# Editing a minibinder against a molybdenum ABC transporter ATP-binding protein

Our target is the molybdenum ABC transporter ATP-binding protein from Hyphomicrobiales.

Target sequence: MAIDIPVLAAIRAAGKTPVDATLAEAAAVLRSWGVNVRGIVQEEVDGVDGAKPTTQLRDVSDGSLMQISQDLGPNARGCRLDPGALAEATRRLETIVEGGADLLILNRFGRSESEGTGLRPIIENAILSGIPVLIAVRDEYIPAWDMFHEGMATWLPAETNAVLDWYRTTVAKPYTEAPAA

Starting binder: MAIDKYGEPELRRLLRGFFKENPEFPVMETFRKVREYQADPGASPEFWARFGPKFDAYAAAQQ

Here is the predicted structure of the unmutated complex.
Amino acid sequence: MAIDIPVLAAIRAAGKTPVDATLAEAAAVLRSWGVNVRGIVQEEVDGVDGAKPTTQLRDVSDGSLMQISQDLGPNARGCRLDPGALAEATRRLETIVEGGADLLILNRFGRSESEGTGLRPIIENAILSGIPVLIAVRDEYIPAWDMFHEGMATWLPAETNAVLDWYRTTVAKPYTEAPAA
Amino acid sequence: MAIDKYGEPELRRLLRGFFKENPEFPVMETFRKVREYQADPGASPEFWARFGPKFDAYAAAQQ
Repeated sequence: MAIDIPVLAAIRAAGKTPVDATLAEAAAVLRSWGVNVRGIVQEEVDGVDGAKPTTQLRDVSDGSLMQISQDLGPNARGCRLDPGALAEATRRLETIVEGGADLLILNRFGRSESEGTGLRPIIENAILSGIPVLIAVRDEYIPAWDMFHEGMATWLPAETNAVLDWYRTTVAKPYTEAPAA
Repeated sequence: MAIDKYGEPELRRLLRGFFKENPEFPVMETFRKVREYQADPGASPEFWARFGPKFDAYAAAQQ
């Protein structure tokens, strides 16, 4: 009995490329087509009254915010996600994978993931459950990403239409209902 | 081996449970090896010597 090849795609998070906007827009469009898209994206929120910008995680299905980033001092470049908040987001994502989804969108493959923690177990469990995964990969961790997926992933351009085309040609199967064009 | 006994939904479920109890096995490498075995049962004999008996024991305990 054969296990199908995993459906796994990545977008490069290089430089000022707007990967967060791409993931969020693609999720919104797919959901408007009736696709059960779950997962999280990052958002940068400008500071108020001279405060440093903050980083938040947003659930793509209901828009809820999962975290406010911390100020790491005057020499930090922006803010960082709270490790405890990421652990809580991970627990939520585990429940999502157990319940199933048509597509799981994850905000980043980075240092934690290259070291075997963070969102990496979520990706693995989604693959084992047959749930398609789309994730952004930080430039400096592309070699770790390449080793991790064992040749079972593909790269997409950082463009909403590329994600939508990938979904329709690779993720969707022939069945009685298809997403609206 | 147990890998030969189960259809895809049950095999995926057993693999998910197996990795929780046996975290020393890299998930993606193991998944690739399982797919490889389905096309060529003789491939990667050193991997299967390590993985096969443990997965067989795990699957038997779930019956």

Every structure and binding outcome here is computed, not measured.

## Tyrosine in place of Arg12, isoleucine in place of Phe31

In the prediction, these two edits seem to hurt binding relative to the starting binder, our incumbent. Arg12, on the binder's first helix, hydrogen-bonds to the target backbone at Ile127 and Leu128; tyrosine gives up those bonds. Phe31, on the second helix, touches target Ile3, Pro6, Ile127, Leu128 and Met152, while the smaller isoleucine reaches only Leu128 and Met152. Either loss could be responsible.

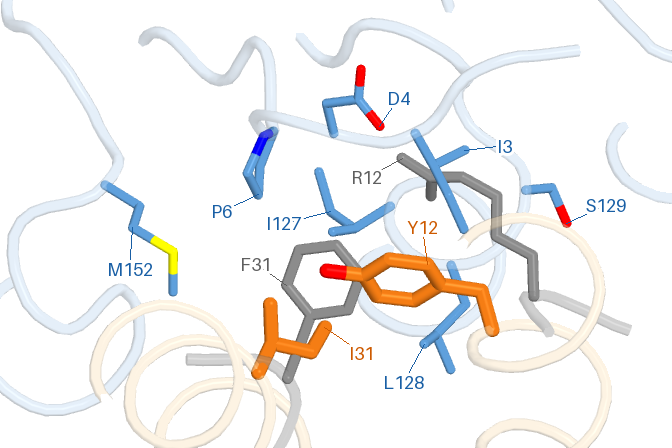
Tyr12 and Ile31 near target Ile3, Ile127, Leu128 and Met152, with old side chains gray, new ones orange and target residues blue. Throughout, dashed lines are the polar contacts of just the one model drawn; some don't hold up in repeat predictions, and the text doesn't count them.

## Alanine in place of Glu29, threonine in place of Arg32

The modelled complex is likely looser than the incumbent's. Both second-helix positions face target Glu150. Alanine removes a like charge, which ought to help, but threonine forfeits arginine's salt bridge and most of its contact with target Met152. That cost probably outweighs the relief.

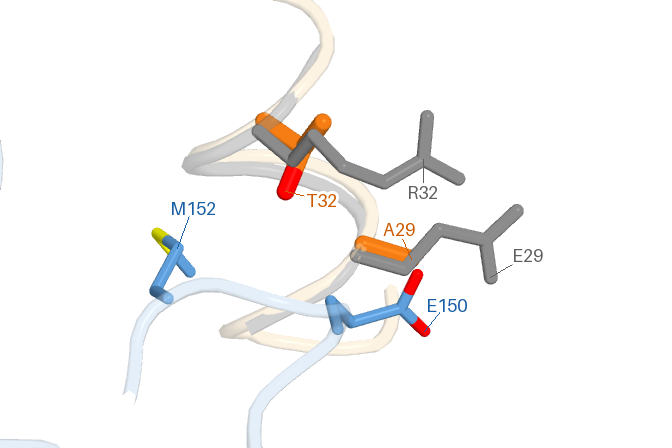
Ala29 and Thr32 with target Glu150 and Met152.

## Methionine in place of Arg12, isoleucine in place of Lys20, histidine in place of Glu29

Against the incumbent, this candidate loses heavily on predicted affinity. His29 gains a hydrogen bond to target Glu150, and position 20 has no lasting contact either way. Suspicion therefore falls on Met12, which touches target Ile3 but cannot replace arginine's hydrogen bonds.

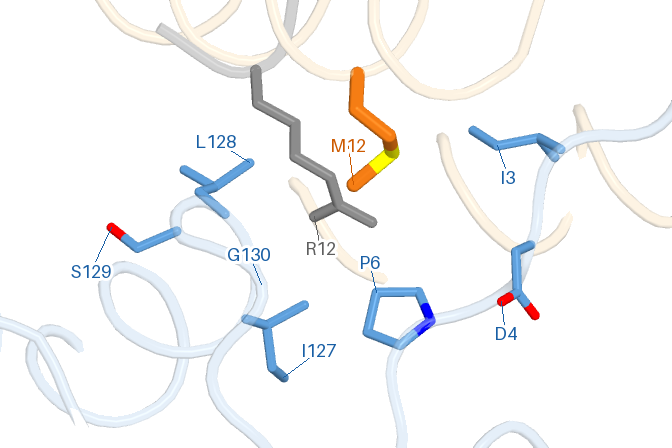
Met12 with target Ile3, Ile127 and Leu128.

## Glutamine in place of Glu8, serine in place of Arg16

This candidate is predicted to engage the target about as strongly as the incumbent, which stays. On the first helix, glutamine turns a like-charge encounter with target Asp4 into a hydrogen bond. Serine loses arginine's bond to target Ser129 and only grazes Leu128. The effects may cancel, or both may be small.

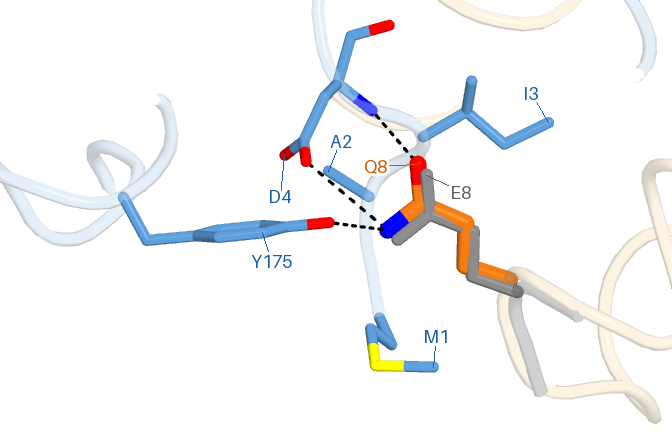
Gln8 beside target Ile3 and Asp4.

## Phenylalanine in place of Leu11, asparagine in place of Arg35

This pair seems to weaken computed binding. Phe11, on the first helix, touches target Ile3 as leucine does. Arg35, on the second, lies along target Ile3, Asp4 and Ile5 and bonds to the Ile3 backbone. The shorter asparagine scarcely reaches that stretch, a plausible cost, though we cannot clear phenylalanine.

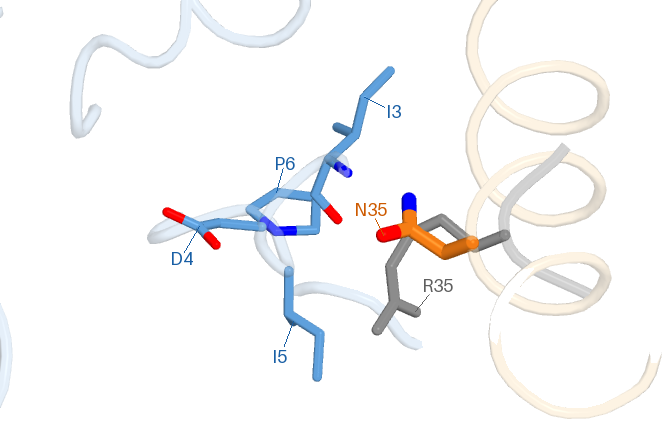
Asn35 with target Ile3 through Pro6.

## Leucine in place of Glu8, phenylalanine in place of Leu11

The predicted complex is likely far looser than the incumbent's. Leucine cannot keep glutamate's hydrogen bond to the target's Asp4 backbone. This time Phe11 loses steady contact with target Ile3, as does binder Phe31, suggesting that the pair disturbs how this loop sits against the helices.

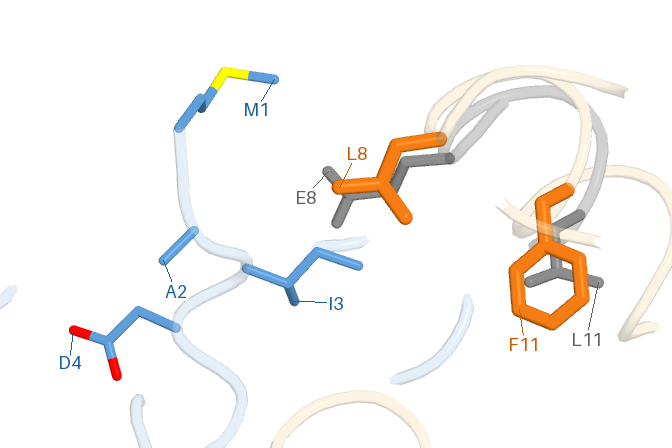
Leu8 and Phe11 with target Met1 through Asp4.

## Arginine in place of Lys5, glycine in place of Glu24, leucine in place of Met28

This candidate loses to the incumbent by a wide margin on computed affinity. Met28, on the second helix, nestles among target Glu124, Ile127, Phe148, His149 and Met152. Leucine keeps all but Glu124, and neither loop position holds the target. Branched leucine may fit poorly, or glycine may loosen the binder, but the contacts hardly explain so large a drop.

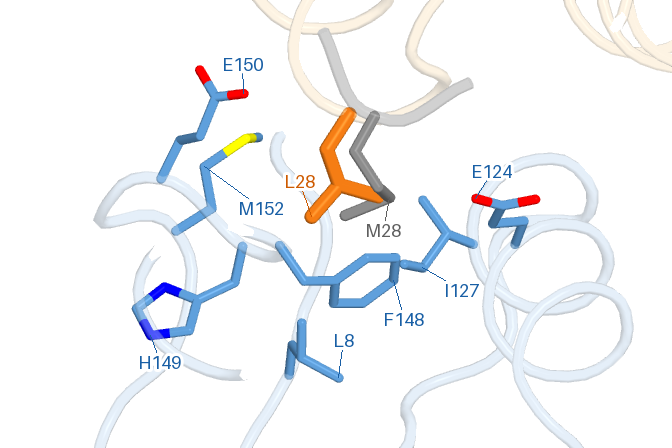
Leu28 among target Ile127, Phe148, His149 and Met152.

## Alanine in place of Arg16, serine in place of Glu29, isoleucine in place of Val34

We expect this candidate to engage the target less strongly than the incumbent. Serine sheds the like charge near target Glu150, and Ile34, on the second helix, reaches target Met1. Alanine loses the bond to target Ser129, but the earlier tie also lacks that bond, so the cause remains unclear.

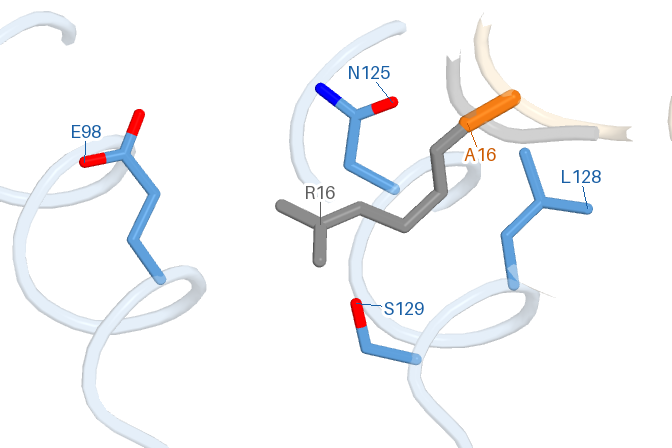
Ala16 with target Leu128 and Ser129.

## Lysine in place of Glu8, phenylalanine in place of Val34

These edits seem to help predicted binding, and we carry both forward. Lysine turns repulsion from target Asp4 into a salt bridge, while the larger Phe34 rests against target Met1 and Ile3. Binder Arg12 also pairs with target Asp4, leaving Ile127 and Leu128, so its original bonds appear exchangeable. We cannot divide the credit.

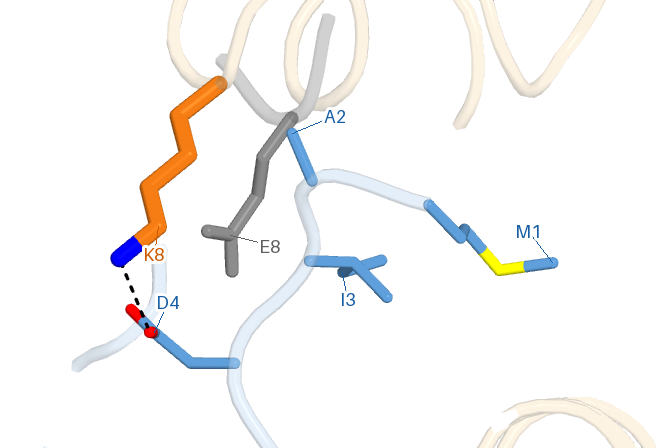
Lys8 beside target Ala2 and Asp4.

## Phenylalanine in place of both Leu11 and Arg16

The modelled complex is likely much looser than with our new incumbent. Phe11 still touches target Ile3; Phe16 meets target Asn125 and Leu128 but cannot hydrogen-bond to Ser129. Notice that every candidate with Phe11 has fallen behind. The ring may be too bulky there, although it never appears alone.

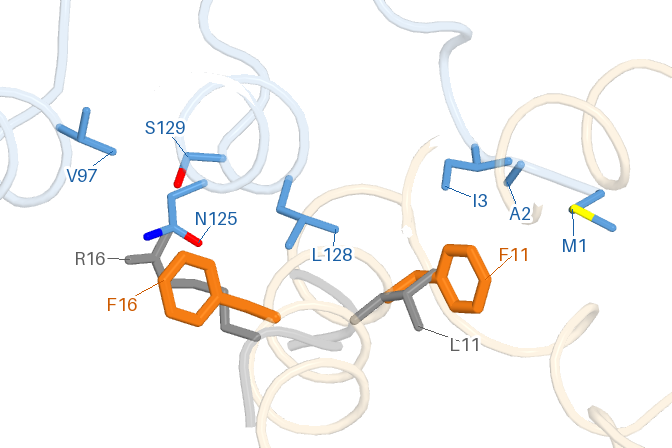
Phe11 and Phe16 with target Ile3, Asn125, Leu128 and Ser129.

## Glutamate in place of Lys8, arginine in place of Lys54

This candidate wins on predicted affinity and becomes the incumbent. The salt bridges to target Asp4 disappear, and binder Glu8 and Arg12 bond to its backbone instead. The binder's own Asp4 gains a bond to the target's Met1 backbone. Position 54, on the third helix, makes no stable contact, so any contribution is unexplained. Apparently position 8 need not be positive.

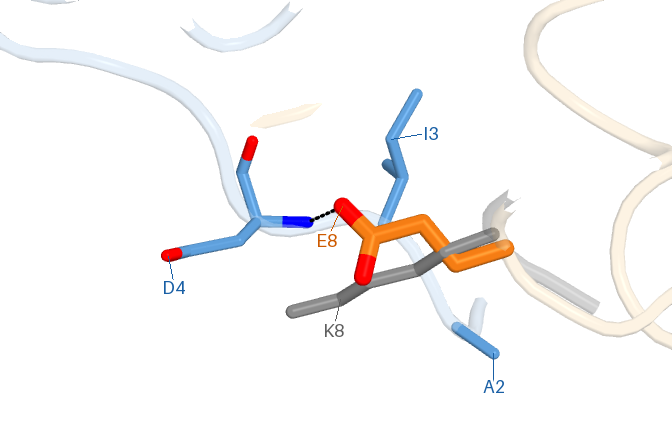
Restored Glu8 beside target Ala2, Ile3 and Asp4.

## Valine in place of Phe34, glutamate in place of Asp56

This candidate is computed to engage the target less strongly than the incumbent. Valine keeps contact with target Met1 and adds Ile5, while position 56, on the third helix, stays out of the interface. The cost may be indirect: binder Arg16, Met28 and Phe31 lose their holds on target Ser129, Glu124 and Ile3, respectively.

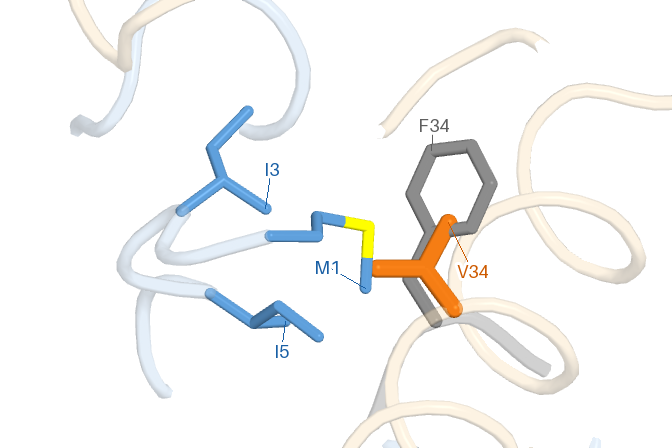
Val34 with target Met1, Ile3 and Ile5.

## Arginine in place of Tyr6, proline in place of Glu8, methionine in place of Val27

Together these seem to hurt modelled binding badly. Loop position 6 only brushes target Ala2 either way, and Met27, on the second helix, adds target Ile127 to valine's contacts with Glu124 and Leu128. Proline loses the bond to the target's Asp4 backbone, and its rigid ring may distort the start of the first helix.

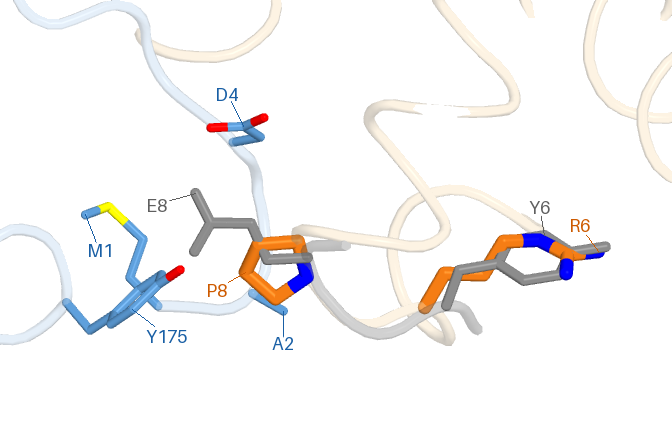
Pro8 and Arg6 near target Ala2, Asp4 and Tyr175, with the old binder laid onto the new pose.

## Glutamate in place of Asp4, phenylalanine in place of Thr30, valine in place of Phe34

The predicted complex is likely tighter than the incumbent's, so we keep all three edits. Glu4, in a binder loop, gives up the bond to target Met1, which Val34 still touches. On the second helix, Phe30 reaches target Ile3, where threonine has no steady contact. That added hydrophobic surface is an attractive explanation, though no candidate isolates it.

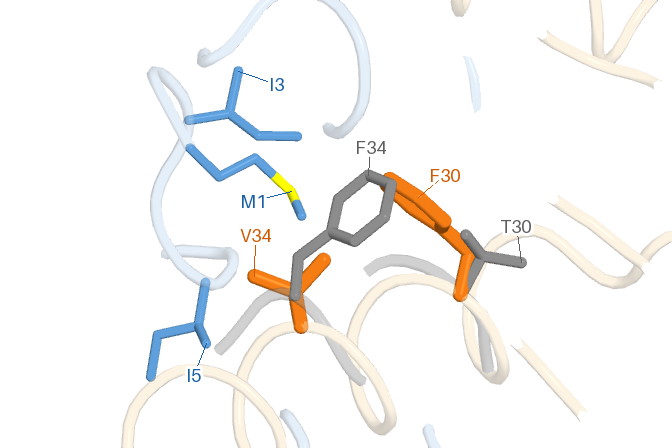
Phe30 and Val34 with target Met1, Ile3 and Ile5.

## Glycine in place of Met28, glutamine in place of Arg32, leucine in place of Tyr37

Against the incumbent, this candidate loses severely on expected affinity. All three edits shrink second-helix side chains. Glycine vacates the patch around target Phe148 and Met152, neutral glutamine drops the salt bridge to target Glu150, and leucine hardly reaches tyrosine's partner, target Met1. Each loss may contribute.

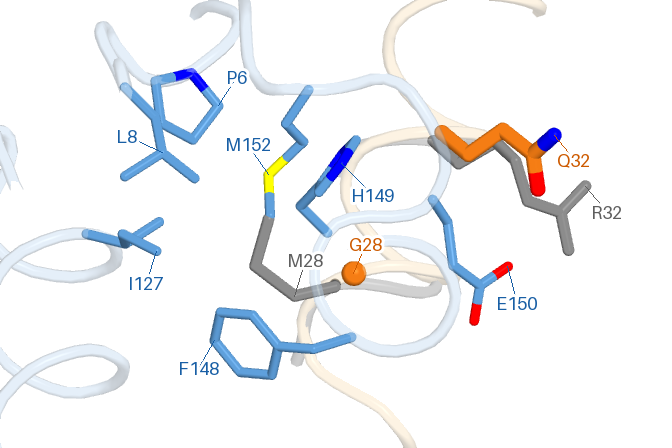
Gly28 and Gln32 with target Phe148, Glu150 and Met152.

## Histidine in place of Phe19, glutamate in place of Met28

This candidate is predicted to engage the target far less strongly than the incumbent. His19, on the first helix, still meets target Leu128, but with a more polar ring. Glu28 finds a salt bridge with target Arg120, yet loses Ile127, His149 and Met152 and sits near the target's Glu124 and Glu150. A hydrophobic patch flanked by acids probably suits glutamate poorly.

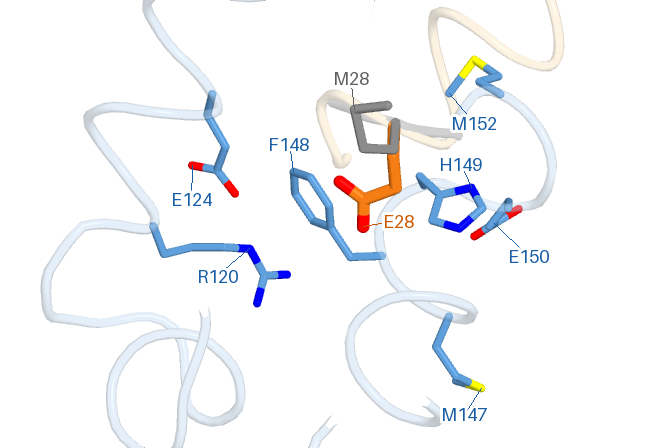
Glu28 among target Arg120, Glu124, Phe148 and Glu150.

## What this target wants from a binder

Our best design carries glutamate in place of Asp4, phenylalanine in place of Thr30 and arginine in place of Lys54; positions 8 and 34 are back where they began. It is predicted to bind far better than the start, with a confidently modelled interface.

Final binder: MAIEKYGEPELRRLLRGFFKENPEFPVMEFFRKVREYQADPGASPEFWARFGPRFDAYAAAQQ

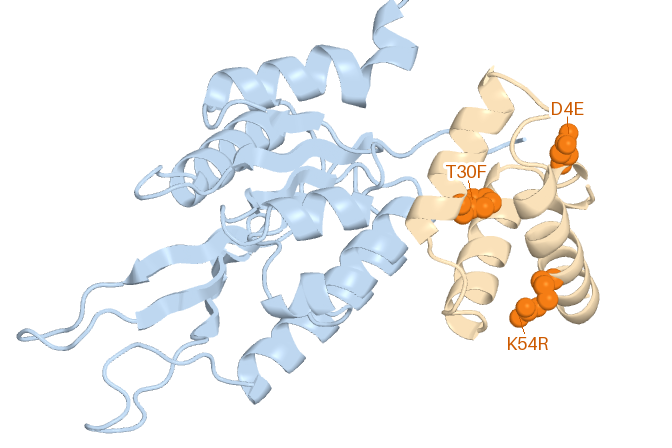
The final complex, with the target pale blue, the binder pale orange and side chains that differ from the start as orange spheres.

Because the edits come in groups, our lessons are inferences. The predictions favor a hydrophobic center: binder Phe19, Val27 and Phe31 against target Leu128, and flexible Met28 against target Ile127, Phe148 and Met152. They also favor covering the target's N-terminal loop, with binder Leu11, Phe30 and Phe31 on its Ile3, and Val34 and Tyr37 on its Met1.

Around that center, they favor long arginines: Arg12 at the target's Ile127 and Leu128 backbone, Arg32 paired with target Glu150, and Arg35 along target Ile5 and Met152. Binder position 8 accepts glutamate, glutamine or lysine, and position 16 seems to tolerate serine as well as arginine.

They disfavor candidates that replace Met28, shorten Arg12, Arg32 or Arg35, or put phenylalanine at position 11 or leucine or proline at position 8.